Student: The target is the toxin component of a toxin-antitoxin system from the Rhizobium/Agrobacterium group, and the binder is a nanobody.

Target sequence: MTEKKVAHYPLEDVFACIDEDDVRATYTAYDGADDLGIETLDEMCEVIRKLTSGDLHKSMTTHADDTIWQDVYRPFIDATTQAYIKLTITNGLLIVSFKEK

Starting nanobody: DVQLVESGGGVVQPGGSLRLSCVASGYTFSDYSFGWYRQAPGKEREKVAHISISGKTNYADSAKGRFTISRDESKNTVYLQMNSLRPEDTAAYYCRAVIPYLDKEYWGQGTLVTVSS

Modelled complex:
């Protein structure tokens, strides 16, 4: 597992996936988003659309395959709530995690 | 498929309380998250409260501290307890059920709440 402090997938590529409706999410991401009151994939995408490079926490490879990168963002989604959002681009955008930090 | 029936709306004075009920008929009530939404005349529908599958609650700023969402698995019912009601709470209130990972949503017919002196 390798880490870096810059996004592996530029946000413009993430946004392009959303624009093309080429997005899916894990069950874990759906469950975590639900606990935040974010009920659908489209609602998760609305949050992701507002990400900036300043929201990036880190990028890391998966344990199982160190050629696959995942970008972790920790944006504030309202005045008091910070999210933890893990993204990868693999045949479209995959929302790997979406939960309260 | 789930069907949602709201009840408990009515006319109440400012400062009063109402409890809305949303009875869900259908299989697997525990697979749904639920929300209460409201729409005042001439305004867009807005989320008021949400309760997740795990029971975690979330509220719009306008509802925090005054409204409480809850779910009763044994009665397949979702509630919205509304306290300290204000004229600006006047709206049609709608129950929404969602299966998050399927992006399937269901709406009730609404129940009218009027807060006036």
């Amino acid at each position: 597992m390798t880490e870096k402090k810059v996004a592996h997938y530029p946000l413009e590529d993430v946004f392009a996936c959303i624009d093309e409706d080429d997005v899916r999410a894990t069950y874990t991401a759906y469950d975590g988003a639900d606990d935040l009151g974010i009920e659908t994939l489209d609602e998760m995408c609305e949050v992701i659309r507002k990400l900036t490079s300043g929201d990036l926490h880190k990028s890391m490879t998966t344990h199982a395959d160190d050629t696959i990168w995942q970008d972790v963002y920790r944006p504030f989604i309202d005045a008091t709530t910070q999210a933890y959002i893990k993204l990868t681009i693999t045949n479209g955008l995959l929302i790997v995690s979406f939960k309260e930090k | 498929d789930v069907q949602l029936v709201e009840s408990g709306g009515g006319v109440v004075q400012p400062g009063g309380s109402l409890r809305l009920s949303c009875v869900a008929s259908g299989y697997t009530f525990s697979d749904y998250s639920f929300g209460w939404y409201r729409q005042a005349p001439g305004k867009e529908r807005e989320k008021v409260a949400h309760i997740s599958i795990s029971g975690k609650t979330n509220y719009a700023d306008s509802a925090k501290g005054r409204f409480t969402i809850s779910r009763d698995e044994s009665k397949n019912t979702v509630y919205l307890q509304m306290n300290s009601l204000r004229p600006e709470d006047t709206a049609a209130y709608y129950c929404r059920a969602v299966i998050p990972y399927l992006d399937k949503e269901y709406w009730g017919q609404g129940t009218l709440v009027t807060v006036s002196s």

What is the site like?

Tutor: It is acidic. The target's helices supply Tyr27, Tyr30, Asp31, Asp34, Asp35, Leu36, Leu41 and Glu43, and a loop adds Gly37, Glu39 and Thr40. Numbering is sequential along each chain, with no antibody scheme. All structures and binding changes here are predictions, not measurements.

Student: In the nanobody's CDR2, Lys56 rests against target Asp35 and forms a salt bridge with Glu100. What does Lys56Arg do?

Tutor: Predicted binding is essentially unchanged. Arginine keeps the charge and both contacts, and the starting nanobody remains the working design.

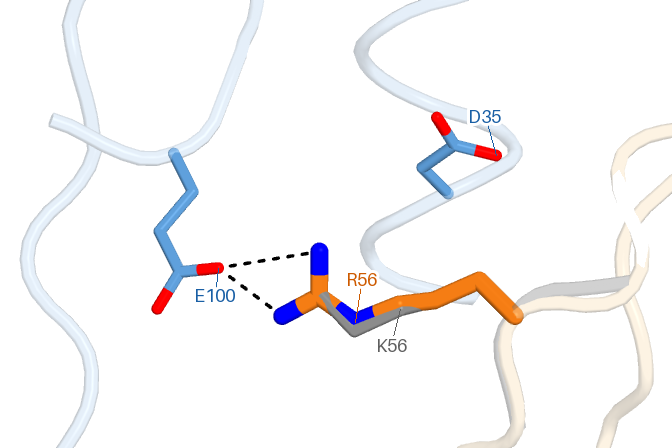
Lys56Arg beside target Asp35 and Glu100, with the old side chain gray, the new one orange and target residues blue. In every panel, a dashed line is a polar contact in that particular model; only those that persist from model to model count as bonds in the text.

Student: Arg96 in CDR3 forms salt bridges with target Glu39 and Glu43. What about Arg96Lys?

Tutor: It is predicted to stabilize the complex and joins the working design. Lysine pairs only with Glu39, so the contacts alone don't explain the gain.

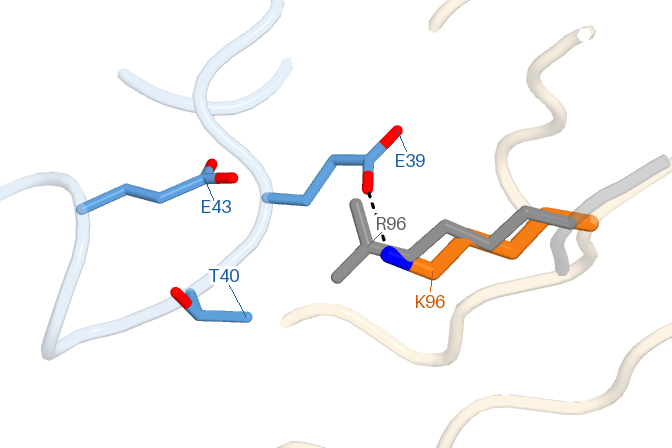
Arg96Lys with target Glu39, Thr40 and Glu43.

Student: Ser54 in CDR2 hydrogen-bonds to target Asp35, and Tyr101 in CDR3 lies against target Tyr27 and Tyr30. How does Ser54Lys with Tyr101Gln fare?

Tutor: The predicted effect is neutral, so neither is kept. Lys54 forms a salt bridge with Asp35, glutamine still meets both tyrosines, and the nanobody's Lys47 gains a bridge to target Glu43. Each substitution may be harmless, or they may offset each other.

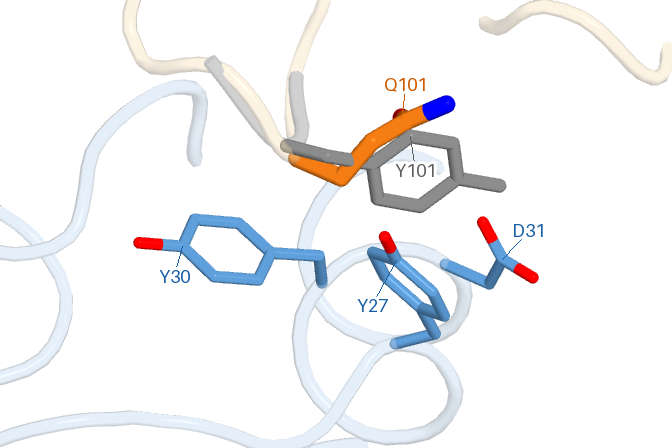
Tyr101Gln with target Tyr27, Tyr30 and Asp31.

Student: In CDR2, His50 hydrogen-bonds to target Asp34 and Glu39 and lies against Gly37, while Ile53 bonds to Asp34 through its backbone. What happens with His50Arg and Ile53His?

Tutor: Predicted binding is much weaker. Arg50 forms salt bridges with both acids, and His53 adds contacts with target Asp31 and Asp34. However, the nanobody's framework residues Tyr37 and Lys47 lose their bonds to Glu39, and Lys47 also lets go of Gly37. The long arginine may disrupt that network, though His53 could share the blame.

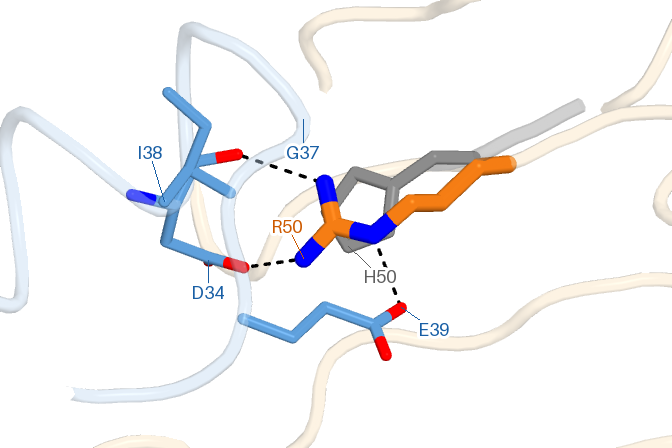
His50Arg with target Asp34, Gly37, Ile38 and Glu39.

Student: Ser52 in CDR2 touches target Asp34 and hydrogen-bonds to Asp35. Asp103 in CDR3 now only grazes target Tyr30, Glu39, Thr40 and Leu41. And Ser52Gly with Asp103Ser?

Tutor: This mutant is predicted to destabilize the complex. Glycine just brushes Asp34, and Ser103 makes no lasting contact. Losing the hydroxyl that bonds to Asp35 is a plausible cost, but the substitutions aren't separated.

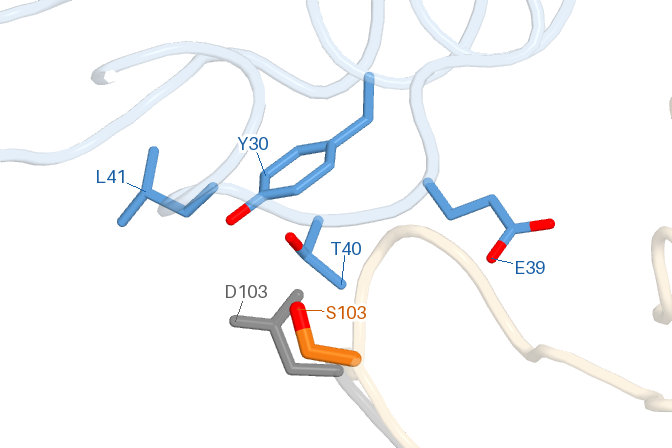
Asp103Ser with target Tyr30, Glu39, Thr40 and Leu41.

Student: Val98 in CDR3 sits against target Glu39. Suppose Val98Thr comes with Asp103Asn, at that lightly touching aspartate?

Tutor: Predicted binding stays about level, and neither is adopted. Threonine, shaped much like valine, hydrogen-bonds to Glu39, while Asn103 only skims target Thr40. The new bond may merely repay the cost of shedding water.

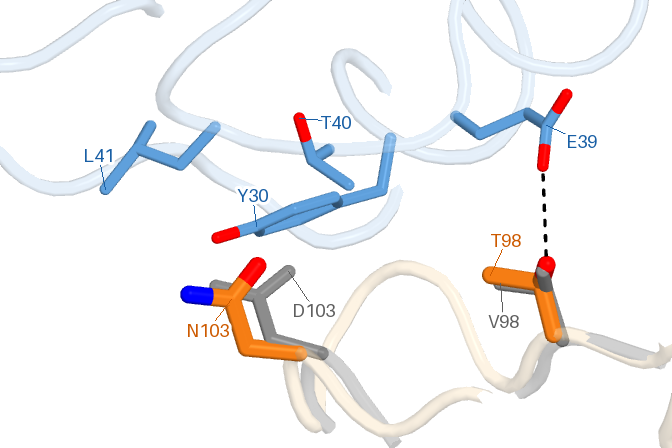
Val98Thr and Asp103Asn with target Tyr30, Glu39, Thr40 and Leu41.

Student: The nanobody's own Asp31, in CDR1, has no stable contact. Asn58 in CDR2 lies against target Leu36 and Gly37, and Tyr101 against the two target tyrosines. What of Asp31Tyr, Asn58Ala and Tyr101Arg together?

Tutor: The predicted effect is positive, and all three enter the working design. Arg101 keeps the contact with Tyr27 and forms a salt bridge with target Asp31. Tyr31 has no steady partner, and Ala58 hardly reaches the target. The nanobody's Lys47 trades target Glu39 for Glu43, and its His50 settles against target Asp34. The Arg101 bridge may help, as may removing a negative charge from a binder facing an acidic site.

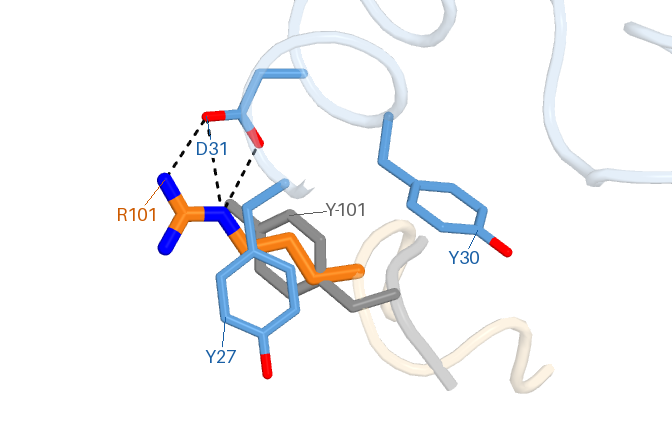
Tyr101Arg with target Tyr27, Tyr30 and Asp31.

Student: With Arg101 touching target Tyr27 and Asp31, what does Arg101Ile alone do?

Tutor: It gives weaker predicted binding. Isoleucine contacts target Tyr27 and Tyr30 but cannot pair with Asp31. The nanobody's His50 also packs less against target Asp34, and its Asp103 loses a hydrogen bond to the target's Leu41 backbone. Greasy contact apparently doesn't replace the charge pair.

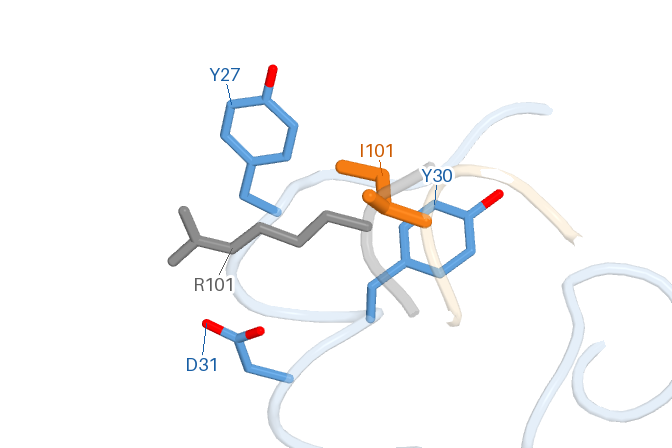
Arg101Ile with target Tyr27, Tyr30 and Asp31.

Student: Ser33 in CDR1 hydrogen-bonds to target Asp34, Ser54 bonds to target Asp35, and Val98 meets target Glu39. How about Ser33Arg, Ser54Asp and Val98Leu?

Tutor: The predicted effect is strongly negative. No reliable binding arrangement emerges, so new contacts can't be described. Arginine may be too large for the serine's place, Asp54 may repel Asp35, or leucine may fit poorly.

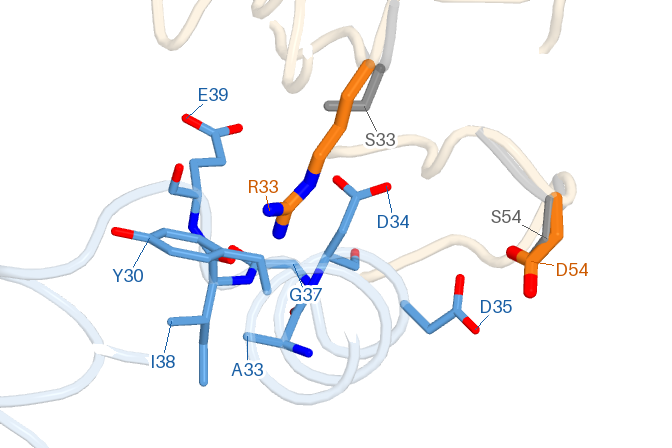
Ser33Arg and Ser54Asp, laid onto the earlier design's pose, near target Asp34, Asp35 and Glu39.

Student: In the present working design, Lys56 touches only target Asp35. What does Lys56Arg do here?

Tutor: It makes no appreciable difference to predicted binding, so lysine stays. Arginine keeps that contact and adds a salt bridge to target Glu100, which evidently contributes little.

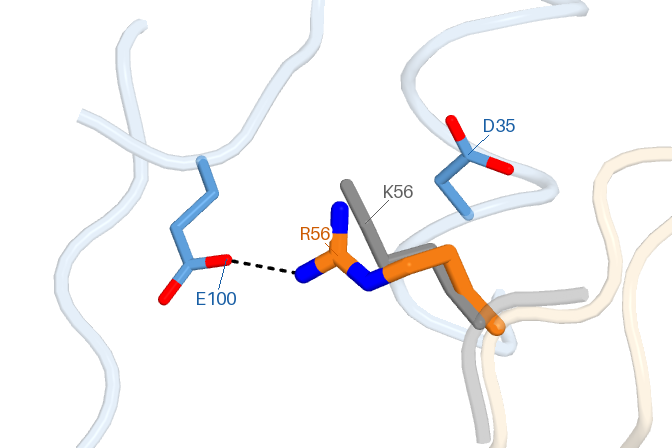
Lys56Arg with target Asp35 and Glu100.

Student: Tyr31 has no steady partner, Ala58 grazes target Leu36 and Gly37, and Lys96 pairs with target Glu39. What follows from Tyr31Ile, Ala58Asn and Lys96Arg?

Tutor: Together they are predicted to destabilize the complex. Ile31 has no steady partner either, yet Asn58 packs more closely and bonds to the target's Asp35 backbone, and Arg96 bridges Glu39 and Glu43. These richer contacts don't explain the loss, though it agrees with the earlier preference for lysine at 96.

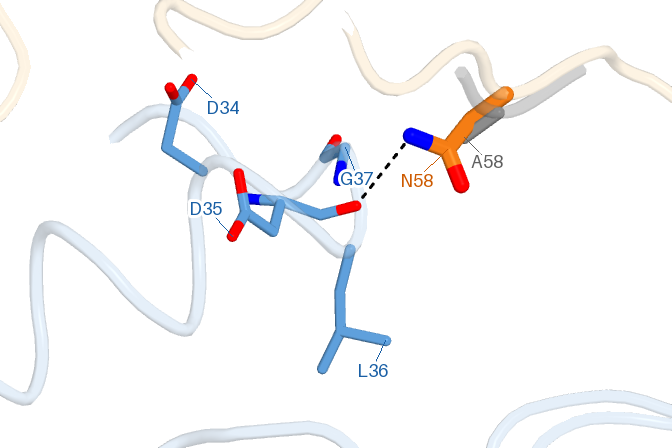
Ala58Asn with target Asp34, Asp35, Leu36 and Gly37.

Student: Val98 lies against target Glu39, and Arg101 against target Tyr27 and Asp31. What about Val98Glu with Arg101Ser?

Tutor: Predicted binding is far weaker, with no dependable model of the complex. The mutant puts a negative charge where it would face Glu39 and removes Asp31's positive partner. Both probably hurt on so acidic a surface.

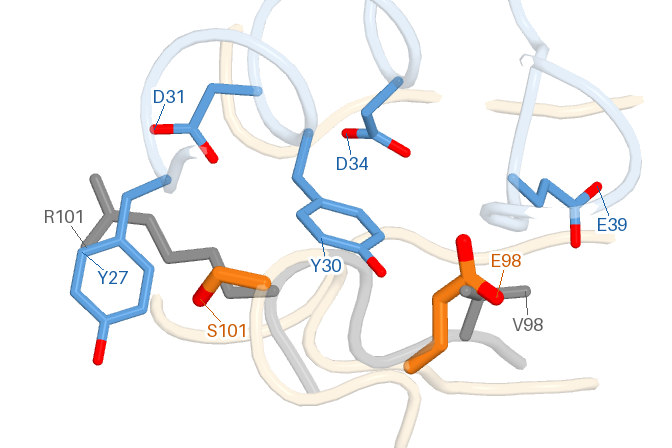
Val98Glu and Arg101Ser with target Tyr27, Tyr30, Asp31, Asp34 and Glu39.

Student: And Arg101Val alone, at that same contact with target Tyr27 and Asp31?

Tutor: Its predicted effect is negative. Like isoleucine, valine touches target Tyr27 and Tyr30, while the salt bridge disappears along with the bond from the nanobody's Asp103 to target Leu41. This again suggests that arginine's reach and charge matter.

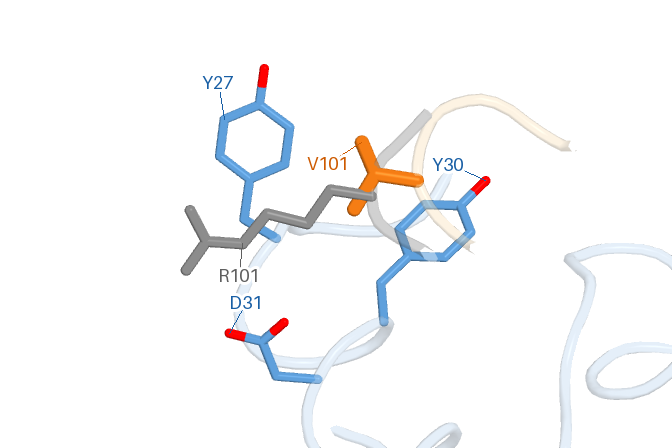
Arg101Val with target Tyr27, Tyr30 and Asp31.

Student: Tyr32 in CDR1 makes no lasting target contact, and Val98 rests on target Glu39. How do Tyr32Leu and Val98Ile fare?

Tutor: Predicted binding is stronger, and both go into the working design. Ile98 still lies against Glu39, and Leu32 has no steady partner. The nanobody's Lys47 regains its bridge to Glu39, while its His50 packs less against target Asp34. Isoleucine's extra carbon may improve the fit, but an indirect effect of Leu32 is also possible.

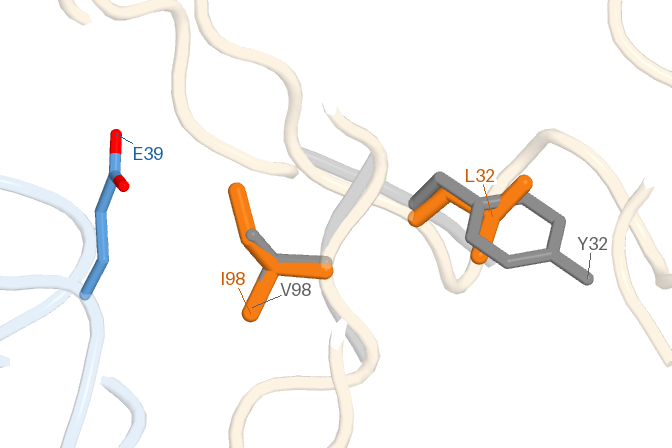
Val98Ile and Tyr32Leu with target Glu39.

Student: Ser33 bonds to target Asp34, Ile98 meets target Glu39, and Arg101 holds target Tyr27 and Asp31. What happens with Ser33Tyr, Ile98Leu and Arg101Val?

Tutor: They are predicted to destabilize the complex severely, leaving no trustworthy arrangement to inspect. Val101 is already unfavorable alone, and a bulky ring at 33 or different branching at 98 may add to that. The earlier mutant with a large residue at 33 also carries Leu98, so those effects remain entangled.

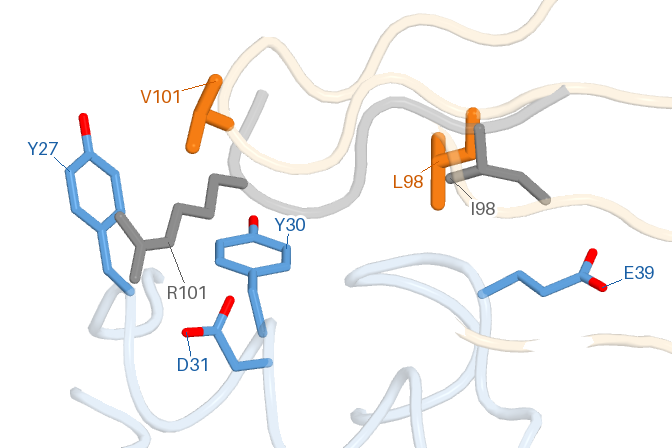
Ile98Leu and Arg101Val, laid onto the earlier design's pose, near target Tyr27, Tyr30, Asp31 and Glu39.

Student: What if Ile98, against target Glu39, alone changes, as Ile98Ser?

Tutor: The predicted effect is large and negative, although serine hydrogen-bonds to Glu39 and the nanobody's Lys96 now packs against that glutamate. Threonine makes such a bond too, in a mutant that holds level with valine, so serine's problem is probably its lack of branched bulk.

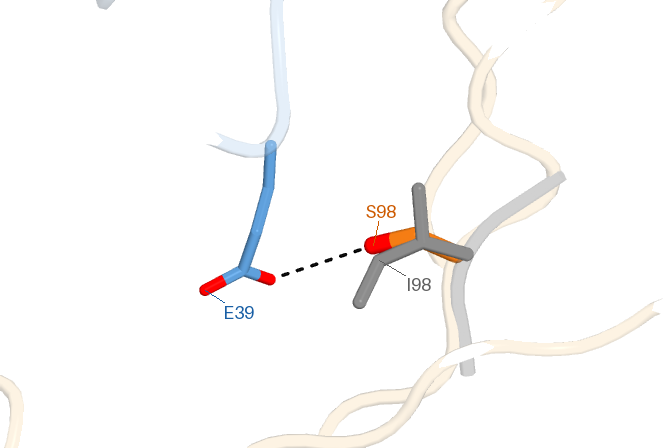
Ile98Ser with target Glu39.

Student: Which design comes out best overall?

Tutor: The one carrying Asp31Tyr, Tyr32Leu, Asn58Ala, Arg96Lys, Val98Ile and Tyr101Arg. Its predicted binding is much stronger than the starting nanobody's, and its interface is modelled with confidence.

Final sequence: DVQLVESGGGVVQPGGSLRLSCVASGYTFSYLSFGWYRQAPGKEREKVAHISISGKTAYADSAKGRFTISRDESKNTVYLQMNSLRPEDTAAYYCKAIIPRLDKEYWGQGTLVTVSS

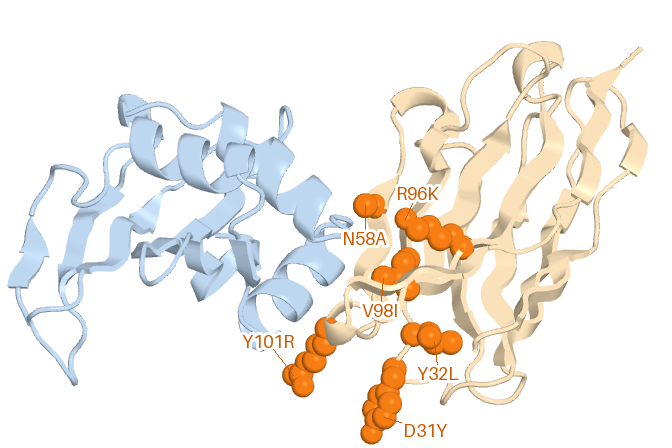
The final complex, with the target pale blue, the nanobody pale orange and side chains that differ from the start as orange spheres.

Student: So what does this target want from a binder?

Tutor: The predictions favor well-placed partners for its acids. Target Glu39 is a hub, met by the nanobody's Tyr37, Lys47, His50, Lys96 and Ile98. Lysine is preferred over arginine at 96, and 98 seems to want a side chain branched close to the backbone, such as isoleucine or valine. At 101, arginine spans target Tyr27 and Asp31 and does better than isoleucine or valine. The small hydroxyl side chains of the nanobody's Ser33, Ser52 and Ser54 serve target Asp34 and Asp35, while 56 accepts lysine or arginine.

Avoid serine at 98 and small greasy residues at 101. Mutants with bulk at 33, arginine at 50, glycine at 52 or acids at 54 or 98 also fare poorly in the predictions, though each includes other substitutions. Even on this acidic surface, an extra salt bridge seems to help only when the side chain fits.